# Side-chain swaps in a minibinder against a YHS domain protein

The surface this binder covers is made mostly of loops, with some helix alongside, and it mixes aromatic rings, charged side chains and accessible backbone. It belongs to a YHS domain protein from Cytophagales, and the sequence here may be a single domain of that protein. The binder is a helical miniprotein of 72 residues.

Target: MKKILICLWLAGVTSSFAQTDLVRQKEYNLKKGIALEGYDPVSYFNGKPLEGESEFSTTYHGVTYRFATAENKKKFLSSPDQFEPAYGGWCAYAMGETGEKVKIDPETFKIIGGRLYLFYNFWGNNTLTDWNKNEPKLKDKGDRNWKKFVPGL

Starting binder: MLEELLKFLEELQAELLAFMIAFKNDPKAKKNPKMYKYVLKQMSKMIFRIGVAIQKVEEAIEEEEEKKKKKQ

Predicted structure:
Amino acid sequence: MKKILICLWLAGVTSSFAQTDLVRQKEYNLKKGIALEGYDPVSYFNGKPLEGESEFSTTYHGVTYRFATAENKKKFLSSPDQFEPAYGGWCAYAMGETGEKVKIDPETFKIIGGRLYLFYNFWGNNTLTDWNKNEPKLKDKGDRNWKKFVPGL
Amino acid sequence: MLEELLKFLEELQAELLAFMIAFKNDPKAKKNPKMYKYVLKQMSKMIFRIGVAIQKVEEAIEEEEEKKKKKQ
């Protein structure tokens, strides 16, 4: 009885973790499993986005991040949720405006409430400019729209 | 063919950007500031929507390529 209940509990726990990884892999903005187009998520908080190196990488719940330095990798591993991008790394403007997953320019970003937000910025359309015109409303809508993709997270 | 659609959308985006630049530099357009601001905003929105469409077509091309690899 105890051994069967422990096995069922462990199977249930591992199944839940596998489902979390699969949802994140499906919904996050990834290229071959790599987030942020290979940019270092920690570097944004130092004020300058840096491209990560393949030798400094980790996979966190199905999402692979690259880092510019071993130090930044260590910082991420100590507090991964702090450094992950909002909305899975999709454009925050599009998530707020329409709830769509739209690619980003990894150089166009904003730190809001200690969280990394990223933006589409191509063909003369810098959506960070549009975001700044109505940030409180767009952030509220973006938070609700993103929850629709990742409801159990 | 998805590659032909992609080429069409990219050409459309480039043409619309060229028209938007010409519109921004037209002194006659600026004589009506409400119309100028409105049309410029609509052109910018159209370019953005074409960019989203390009992304969706690129994703569909990638999906087709993955299916071909799995059929090996």
């Amino acid at each position: 009885m105890k051994k069967i209940l422990i096995c069922l509990w462990l199977a249930g726990v591992t199944s839940s973790f596998a489902q979390t990884d699969l949802v994140r892999q499906k919904e996050y903005n990834l290229k071959k499993g790599i987030a942020l187009e290979g940019y270092d998520p920690v570097s944004y908080f130092n004020g300058k986005p840096l491209e990560g190196e393949s030798e400094f990488s980790t996979t966190y719940h199905g999402v692979t991040y690259r880092f510019a330095t071993a130090e930044n990798k260590k910082k991420f591993l100590s507090s991964p949720d702090q450094f992950e991008p909002a909305y899975g790394g999709w454009c925050a403007y599009a998530m707020g405006e329409t709830g769509e997953k739209v690619k980003i320019d990894p150089e166009t970003f904003k730190i809001i409430g200690g969280r990394l937000y990223l933006f589409y910025n191509f063909w003369g359309n810098n959506t960070l400019t549009d975001w700044n015109k109505n940030e409180p409303k767009l952030k509220d809508k973006g938070d609700r729209n993103w929850k629709k993709f990742v409801p159990g997270l | 063919m998805l590659e032909e659609l992609l080429k069409f959308l990219e050409e459309l985006q480039a043409e619309l950007l060229a028209f938007m630049i010409a519109f921004k530099n037209d002194p006659k357009a600026k004589k009506n500031p409400k119309m100028y601001k409105y049309v410029l905003k609509q052109m910018s929105k159209m370019i953005f929507r074409i960019g989203v469409a390009i992304q969706k077509v690129e994703e569909a091309i990638e999906e087709e390529e993955e299916k071909k690899k799995k059929k090996q």

Nothing here is measured: the structures are models, and every verdict on binding is a computed prediction. Each step is made on the incumbent, the best design so far, and compared with it. All swaps are in the binder, and every residue named with a number of 90 or above is the target's.

At the start, Gln13 and Leu17 on the binder's first helix lie against target Trp123. On its third helix, Ser44 hydrogen-bonds to Asn125, Phe48 and Val52 make nonpolar contacts, Arg49 pairs with Glu100, and Gln55 reaches the backbone of Lys101 and Lys103.

## Step 1: Phe48Met

Phe48Met is predicted to be very damaging. The phenyl ring sits against target Val102, Tyr120 and Thr127, and with methionine the binder has no reliable placement. Methionine is also hydrophobic, so the loss probably concerns shape: a flexible chain lacks the ring's broad, rigid face.

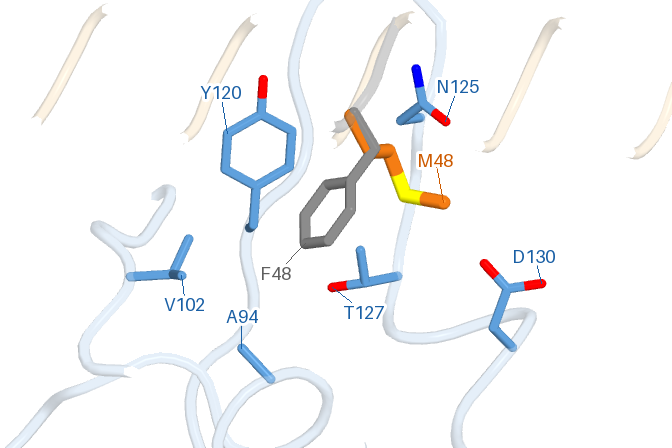
Phe48Met overlaid on the earlier pose near Val102, Tyr120 and Thr127, with the old side chain gray, the new one orange and target residues blue. Dashes in these pictures mark polar contacts in a single prediction; the text goes by what most predictions agree on, which may be fewer bonds.

## Step 2: Ser44Ala/Phe48Trp/Val52Ser

With Ser44Ala/Phe48Trp/Val52Ser, the design is predicted to bind far worse. Alanine cannot make the serine's hydrogen bond to Asn125, tryptophan enlarges the ring at 48, and serine removes nonpolar bulk from beside Val102. The model finds no convincing pose, and any of these swaps could be responsible.

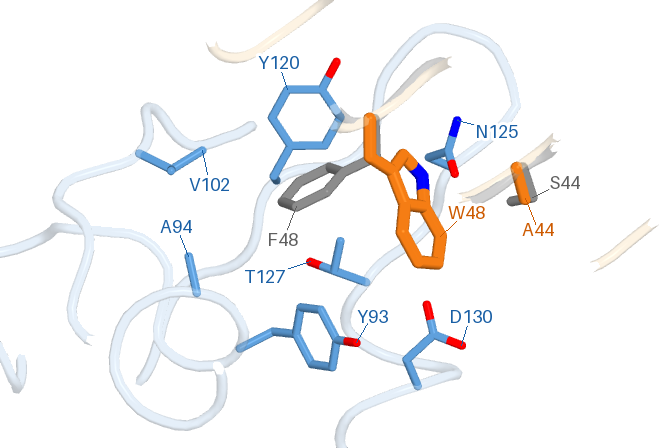
Phe48Trp and Ser44Ala overlaid on the earlier pose, near target Tyr93, Val102, Tyr120 and Asn125.

## Step 3: Leu17Met/Phe48Met/Gln55Met

Leu17Met/Phe48Met/Gln55Met is predicted to do severe damage, leaving the docking uncertain. Leu17 rests on Trp123, and Gln55 binds the target backbone through an amide that methionine lacks. Since Phe48Met alone causes a comparable drop, little can be learned about the other swaps.

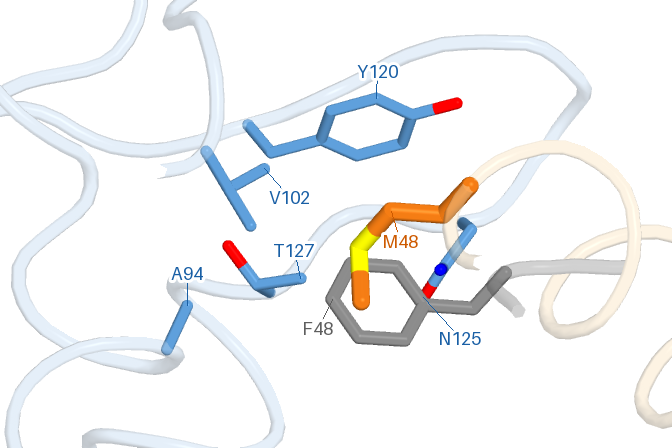
Phe48Met beside target Ala94, Val102, Tyr120 and Thr127.

## Step 4: Phe48Tyr/Lys56Pro/Glu59Asp

The model predicts worse binding for Phe48Tyr/Lys56Pro/Glu59Asp. Tyrosine keeps the ring and adds a hydroxyl, while Lys56 and Glu59 only graze target Lys101 and Trp90, respectively. No dependable pose emerges. Proline may distort the third helix just after Gln55, though its effect is not isolated.

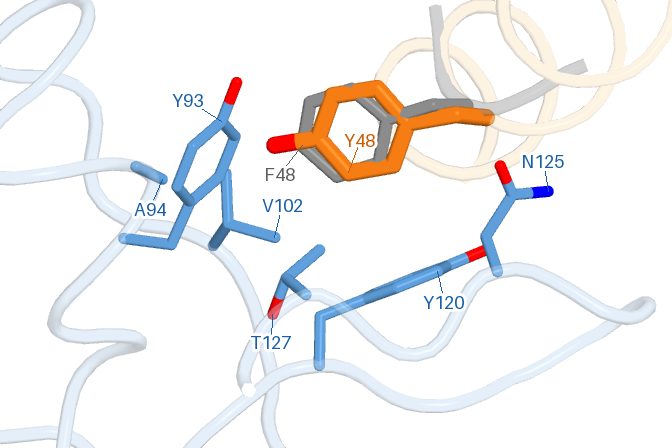
Phe48Tyr among target Tyr93, Val102, Tyr120 and Thr127.

## Step 5: Gln13Glu

Gln13Glu is predicted to be highly damaging. Glutamine packs against Trp123 and hydrogen-bonds to it, whereas the glutamate variant cannot be docked with confidence. The side chains are nearly the same size, which suggests that a negative charge is costly so close to the indole ring.

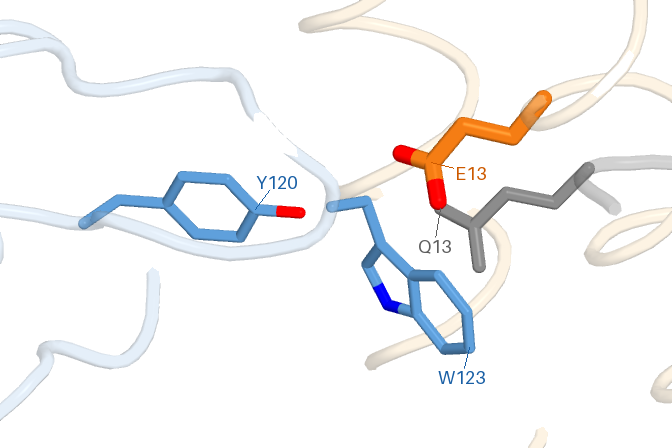
Gln13Glu next to target Tyr120 and Trp123.

## Step 6: Ala14Asn/Ser44Asn/Arg49Thr

Predicted binding is much worse after Ala14Asn/Ser44Asn/Arg49Thr. Threonine cannot replace the salt bridge from Arg49 to Glu100. The asparagines put larger polar groups at the edge of Trp123 and in place of the hydroxyl that binds Asn125. The binder's placement becomes unreliable, with no single cause identifiable.

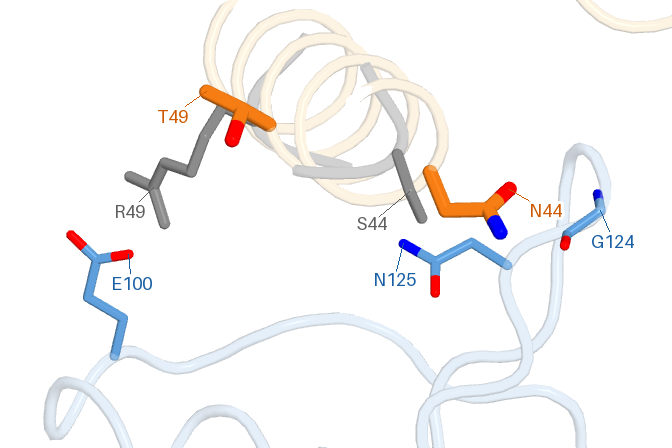
Ser44Asn and Arg49Thr with target Glu100, Gly124 and Asn125.

## Step 7: Gly51Phe/Gln55Trp

Gly51Phe/Gln55Trp is predicted to bind far worse. A bulky ring replaces a glycine that just brushes Tyr120, and another replaces the amide bonded to the backbone of Lys101 and Lys103. Crowding, lost hydrogen bonds or both may explain why no credible complex forms in the model.

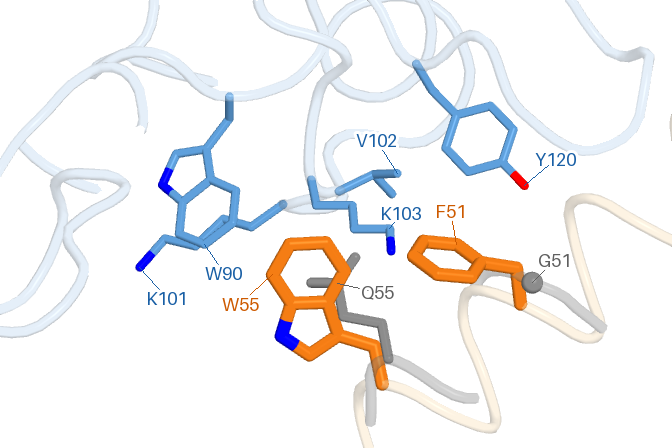
Gln55Trp and Gly51Phe near target Trp90, Lys101, Lys103 and Tyr120.

## Step 8: Ala14Pro

Ala14Pro is predicted to be advantageous and becomes the incumbent. Alanine scarcely reaches Trp123, but proline packs against it. Proline rings often stack well on aromatic faces, and that gain appears to outweigh the usual cost of proline in a helix.

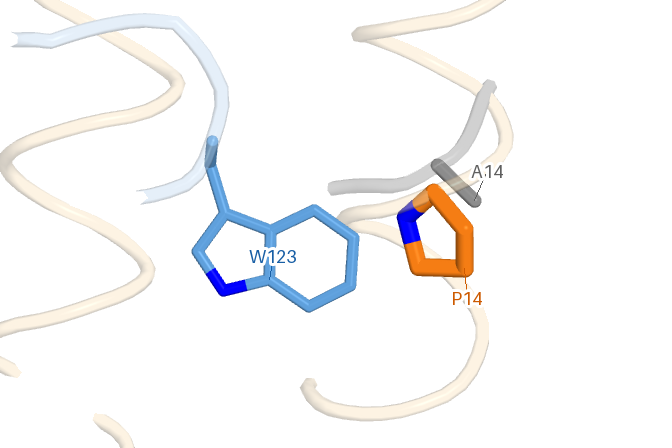
Ala14Pro beside target Trp123.

## Step 9: Ile47Thr/Phe48Tyr

Ile47Thr/Phe48Tyr is predicted to be tolerated, with no real gain, so the incumbent stays. Position 47 trades packing on Trp123 for a hydrogen bond to Asn125. Tyr48 keeps the ring's contacts with Tyr120 and Thr127, adds Tyr93 and Asn125, and forms a backbone hydrogen bond with the latter. Gains and losses may cancel, but tyrosine evidently fits at 48 in this setting.

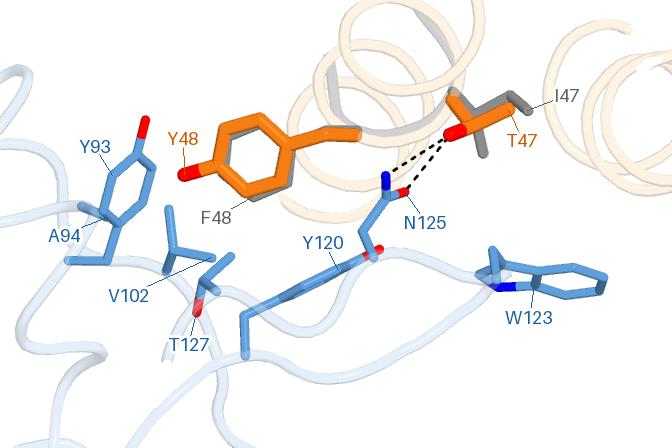
Phe48Tyr and Ile47Thr with target Tyr93, Tyr120, Trp123, Asn125 and Thr127.

## Step 10: Lys7Ala/Met20Arg/Ile47Gly

The Lys7Ala/Met20Arg/Ile47Gly design is predicted to bind better, and all three swaps are carried forward. Met20 has no lasting contact, whereas Arg20 lies on Gly124 and hydrogen-bonds to Asn125 and the backbone of Trp123 and Gly124. Gly47 gives up packing on Trp123 and only skims Tyr120 and Asn125, while position 7 stays out of the interface.

Elsewhere, Gln13 loses its hydrogen bond to Trp123, and Lys56 loses one to the Lys101 backbone. Arginine's long reach and hydrogen-bond donors suit a loop and offer a plausible explanation for the gain, but the swaps are not tested separately.

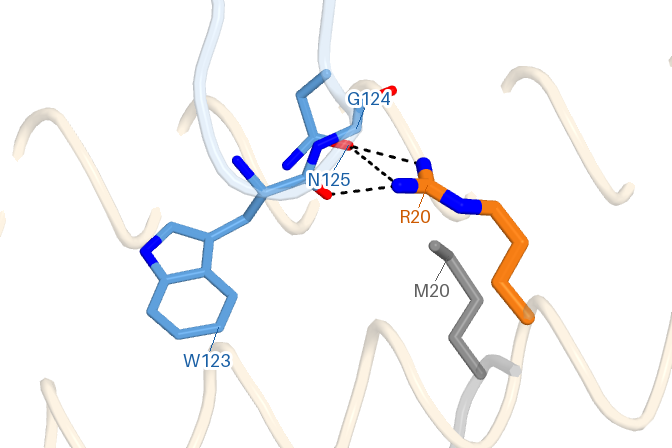
Met20Arg at target Trp123, Gly124 and Asn125.

## Step 11: Leu17Met

Leu17Met leaves predicted binding about the same and is not kept. Methionine packs on Trp123 as leucine does, although Arg20 no longer rests on Gly124. This position seems to accept either hydrophobic chain.

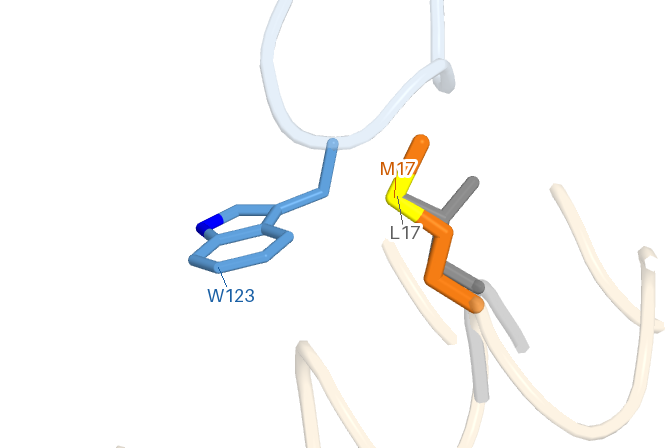
Leu17Met against target Trp123.

## Step 12: Val52Asn

Heavy damage is predicted for Val52Asn. Valine packs against target Val102, while asparagine makes only glancing contact with Lys101, Val102 and Lys103. The binder shifts: Lys41 gains a salt bridge to Glu97, but Arg20 loses its packing on Gly124 and its bonds to Asn125 and the Trp123 backbone. This small nonpolar contact probably helps position the whole interface.

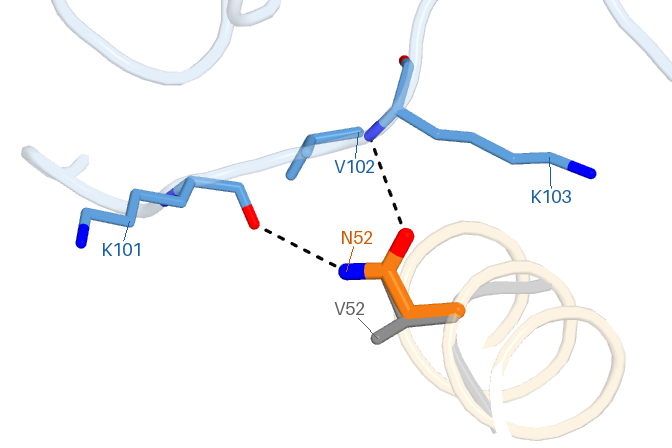
Val52Asn near target Lys101, Val102 and Lys103, with the old binder overlaid on the new pose.

## Step 13: Phe48Leu

With Phe48Leu, the binder is predicted to bind worse. In the incumbent, Phe48 touches Tyr93, Val102, Tyr120 and Thr127, and leucine keeps all but Val102. Arg20 also loses its packing on Gly124 and its bond to the Trp123 backbone. Like methionine, leucine seems to fill this site less well than an aromatic ring.

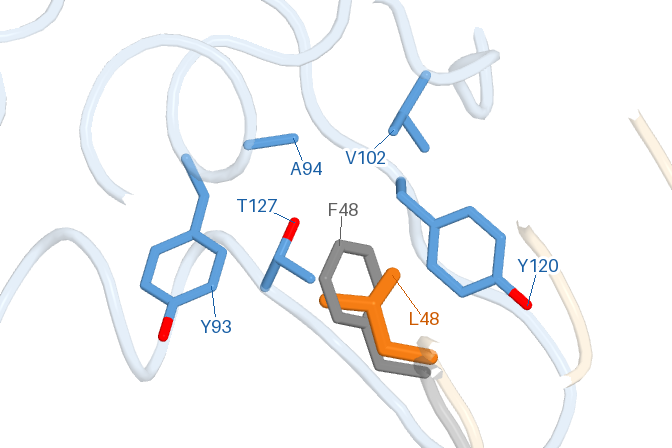
Phe48Leu among target Tyr93, Val102, Tyr120 and Thr127.

## Step 14: Pro14Ile/Gln55Val

Pro14Ile/Gln55Val is predicted to be severely damaging. It removes the proline ring from Trp123, and the valine side chain cannot hydrogen-bond to the backbone of Lys101 and Lys103. The pose is no longer trustworthy, and the cost cannot be divided between the swaps.

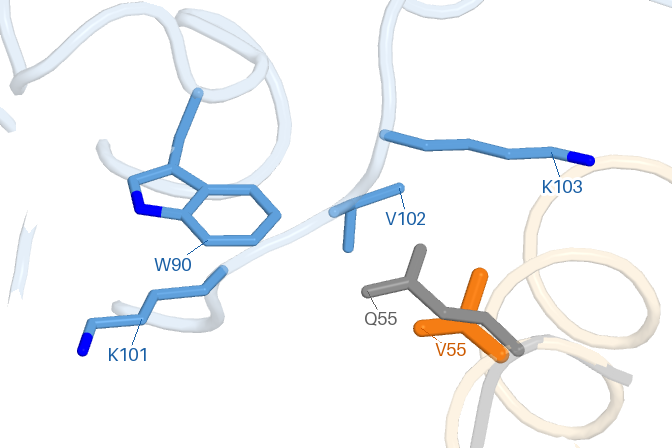
Gln55Val overlaid on the earlier pose, near target Trp90, Lys101, Val102 and Lys103.

## Step 15: Lys41Gln

Lys41Gln is predicted to be neutral, and the incumbent stands. Lys41 sits near the like charge of target Lys133, which glutamine only brushes. Removing the repulsion brings no clear benefit, perhaps because flexible lysines can move apart.

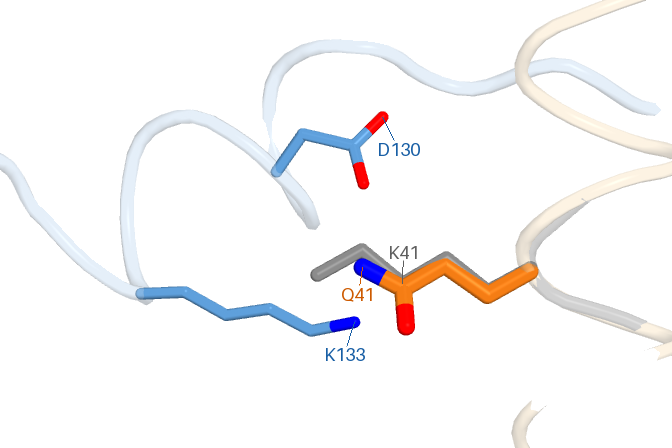
Lys41Gln near target Asp130 and Lys133.

## Step 16: Lys45Tyr/Lys56Arg

Better binding is predicted for Lys45Tyr/Lys56Arg, which becomes the incumbent. Position 45 goes from no stable contact to a light touch on Tyr93. Position 56 exchanges a salt bridge with Glu100 for a hydrogen bond to the Lys101 backbone, and Phe48 loses contact with Val102. The new backbone bond may steady this end of the helix, but either swap could supply the gain.

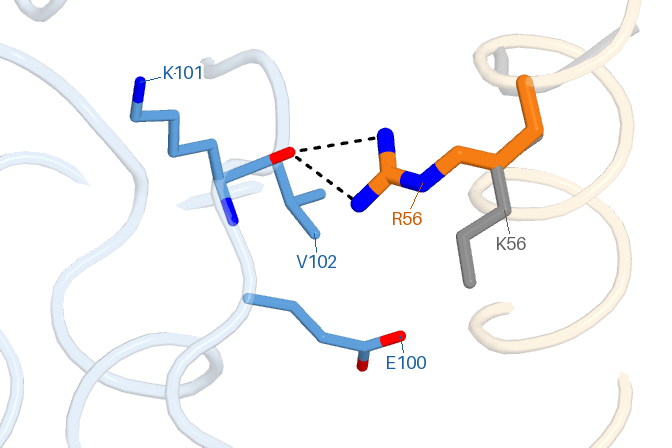
Lys56Arg beside target Glu100, Lys101 and Val102.

## Step 17: Gln13Arg/Ser44Asp

Gln13Arg/Ser44Asp is predicted to bind much worse. Arg13 still packs on Trp123 and adds a hydrogen bond to Tyr120, and Phe48 regains Val102. However, Asp44 hardly reaches Asn125, which loses its hydrogen bonds from both position 44 and Arg20. Disruption around Asn125 is a likely cause, though the charge at 13 may also contribute.

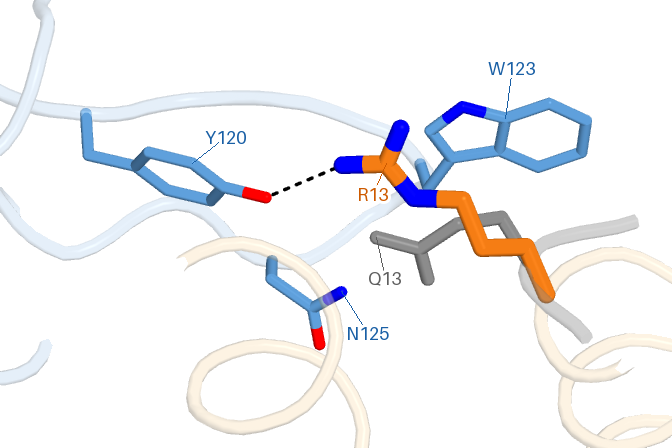
Gln13Arg with target Tyr120, Trp123 and Asn125.

## Step 18: Gln13Ser/Phe48Met/Arg56Lys

For Gln13Ser/Phe48Met/Arg56Lys, the predicted damage is large, and docking is unresolved. The swaps shorten a side chain lying on Trp123, remove the ring from among Tyr93, Ala94, Tyr120 and Thr127, and replace the arginine bound to the Lys101 backbone. Step 1 makes Phe48Met a suspect without clearing the others.

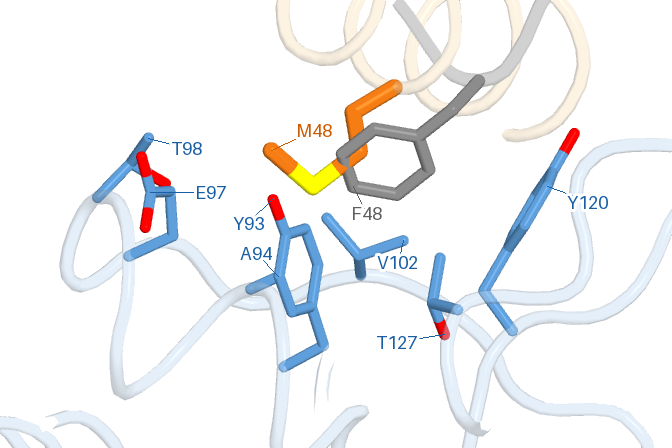
Phe48Met among target Tyr93, Ala94, Tyr120 and Thr127.

## The final design

The best design comes from step 16 and carries Lys7Ala/Ala14Pro/Met20Arg/Lys45Tyr/Ile47Gly/Lys56Arg. It is predicted to bind far better than the start, and its interface is modelled with confidence.

Final binder: MLEELLAFLEELQPELLAFRIAFKNDPKAKKNPKMYKYVLKQMSYMGFRIGVAIQRVEEAIEEEEEKKKKKQ

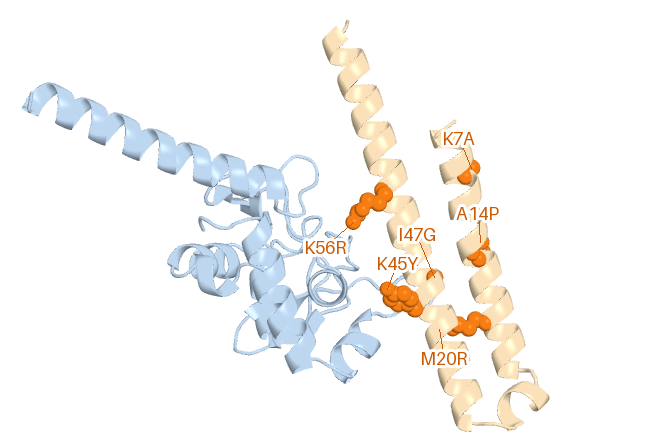
The final complex, with the target pale blue, the binder pale orange and side chains that differ from the start shown as orange spheres.

## What this target wants from a binder

The predictions favor an aromatic ring at binder position 48, set against target Tyr93, Ala94, Tyr120 and Thr127, and a nonpolar valine at 52 against Val102. Tyrosine can serve at 48 alongside Thr47, whereas leucine and methionine fare worse there, as does asparagine at 52.

Around target Trp123, they favor close packing from a neutral glutamine at 13, proline at 14, and leucine or methionine at 17.

The polar contacts call for hydrogen-bond donors that reach the target's loops. Arg20 binds the Gly124 backbone and joins Ser44 at Asn125, Gln55 and Arg56 bind the backbone around Lys101, and Arg49 pairs with Glu100. These positions change only in combination with others, so their individual worth is less certain.

The predictions argue against glutamate at 13 and, more tentatively, against replacing Ser44 or Gln55, putting a bulky ring at 51, or placing proline at 56.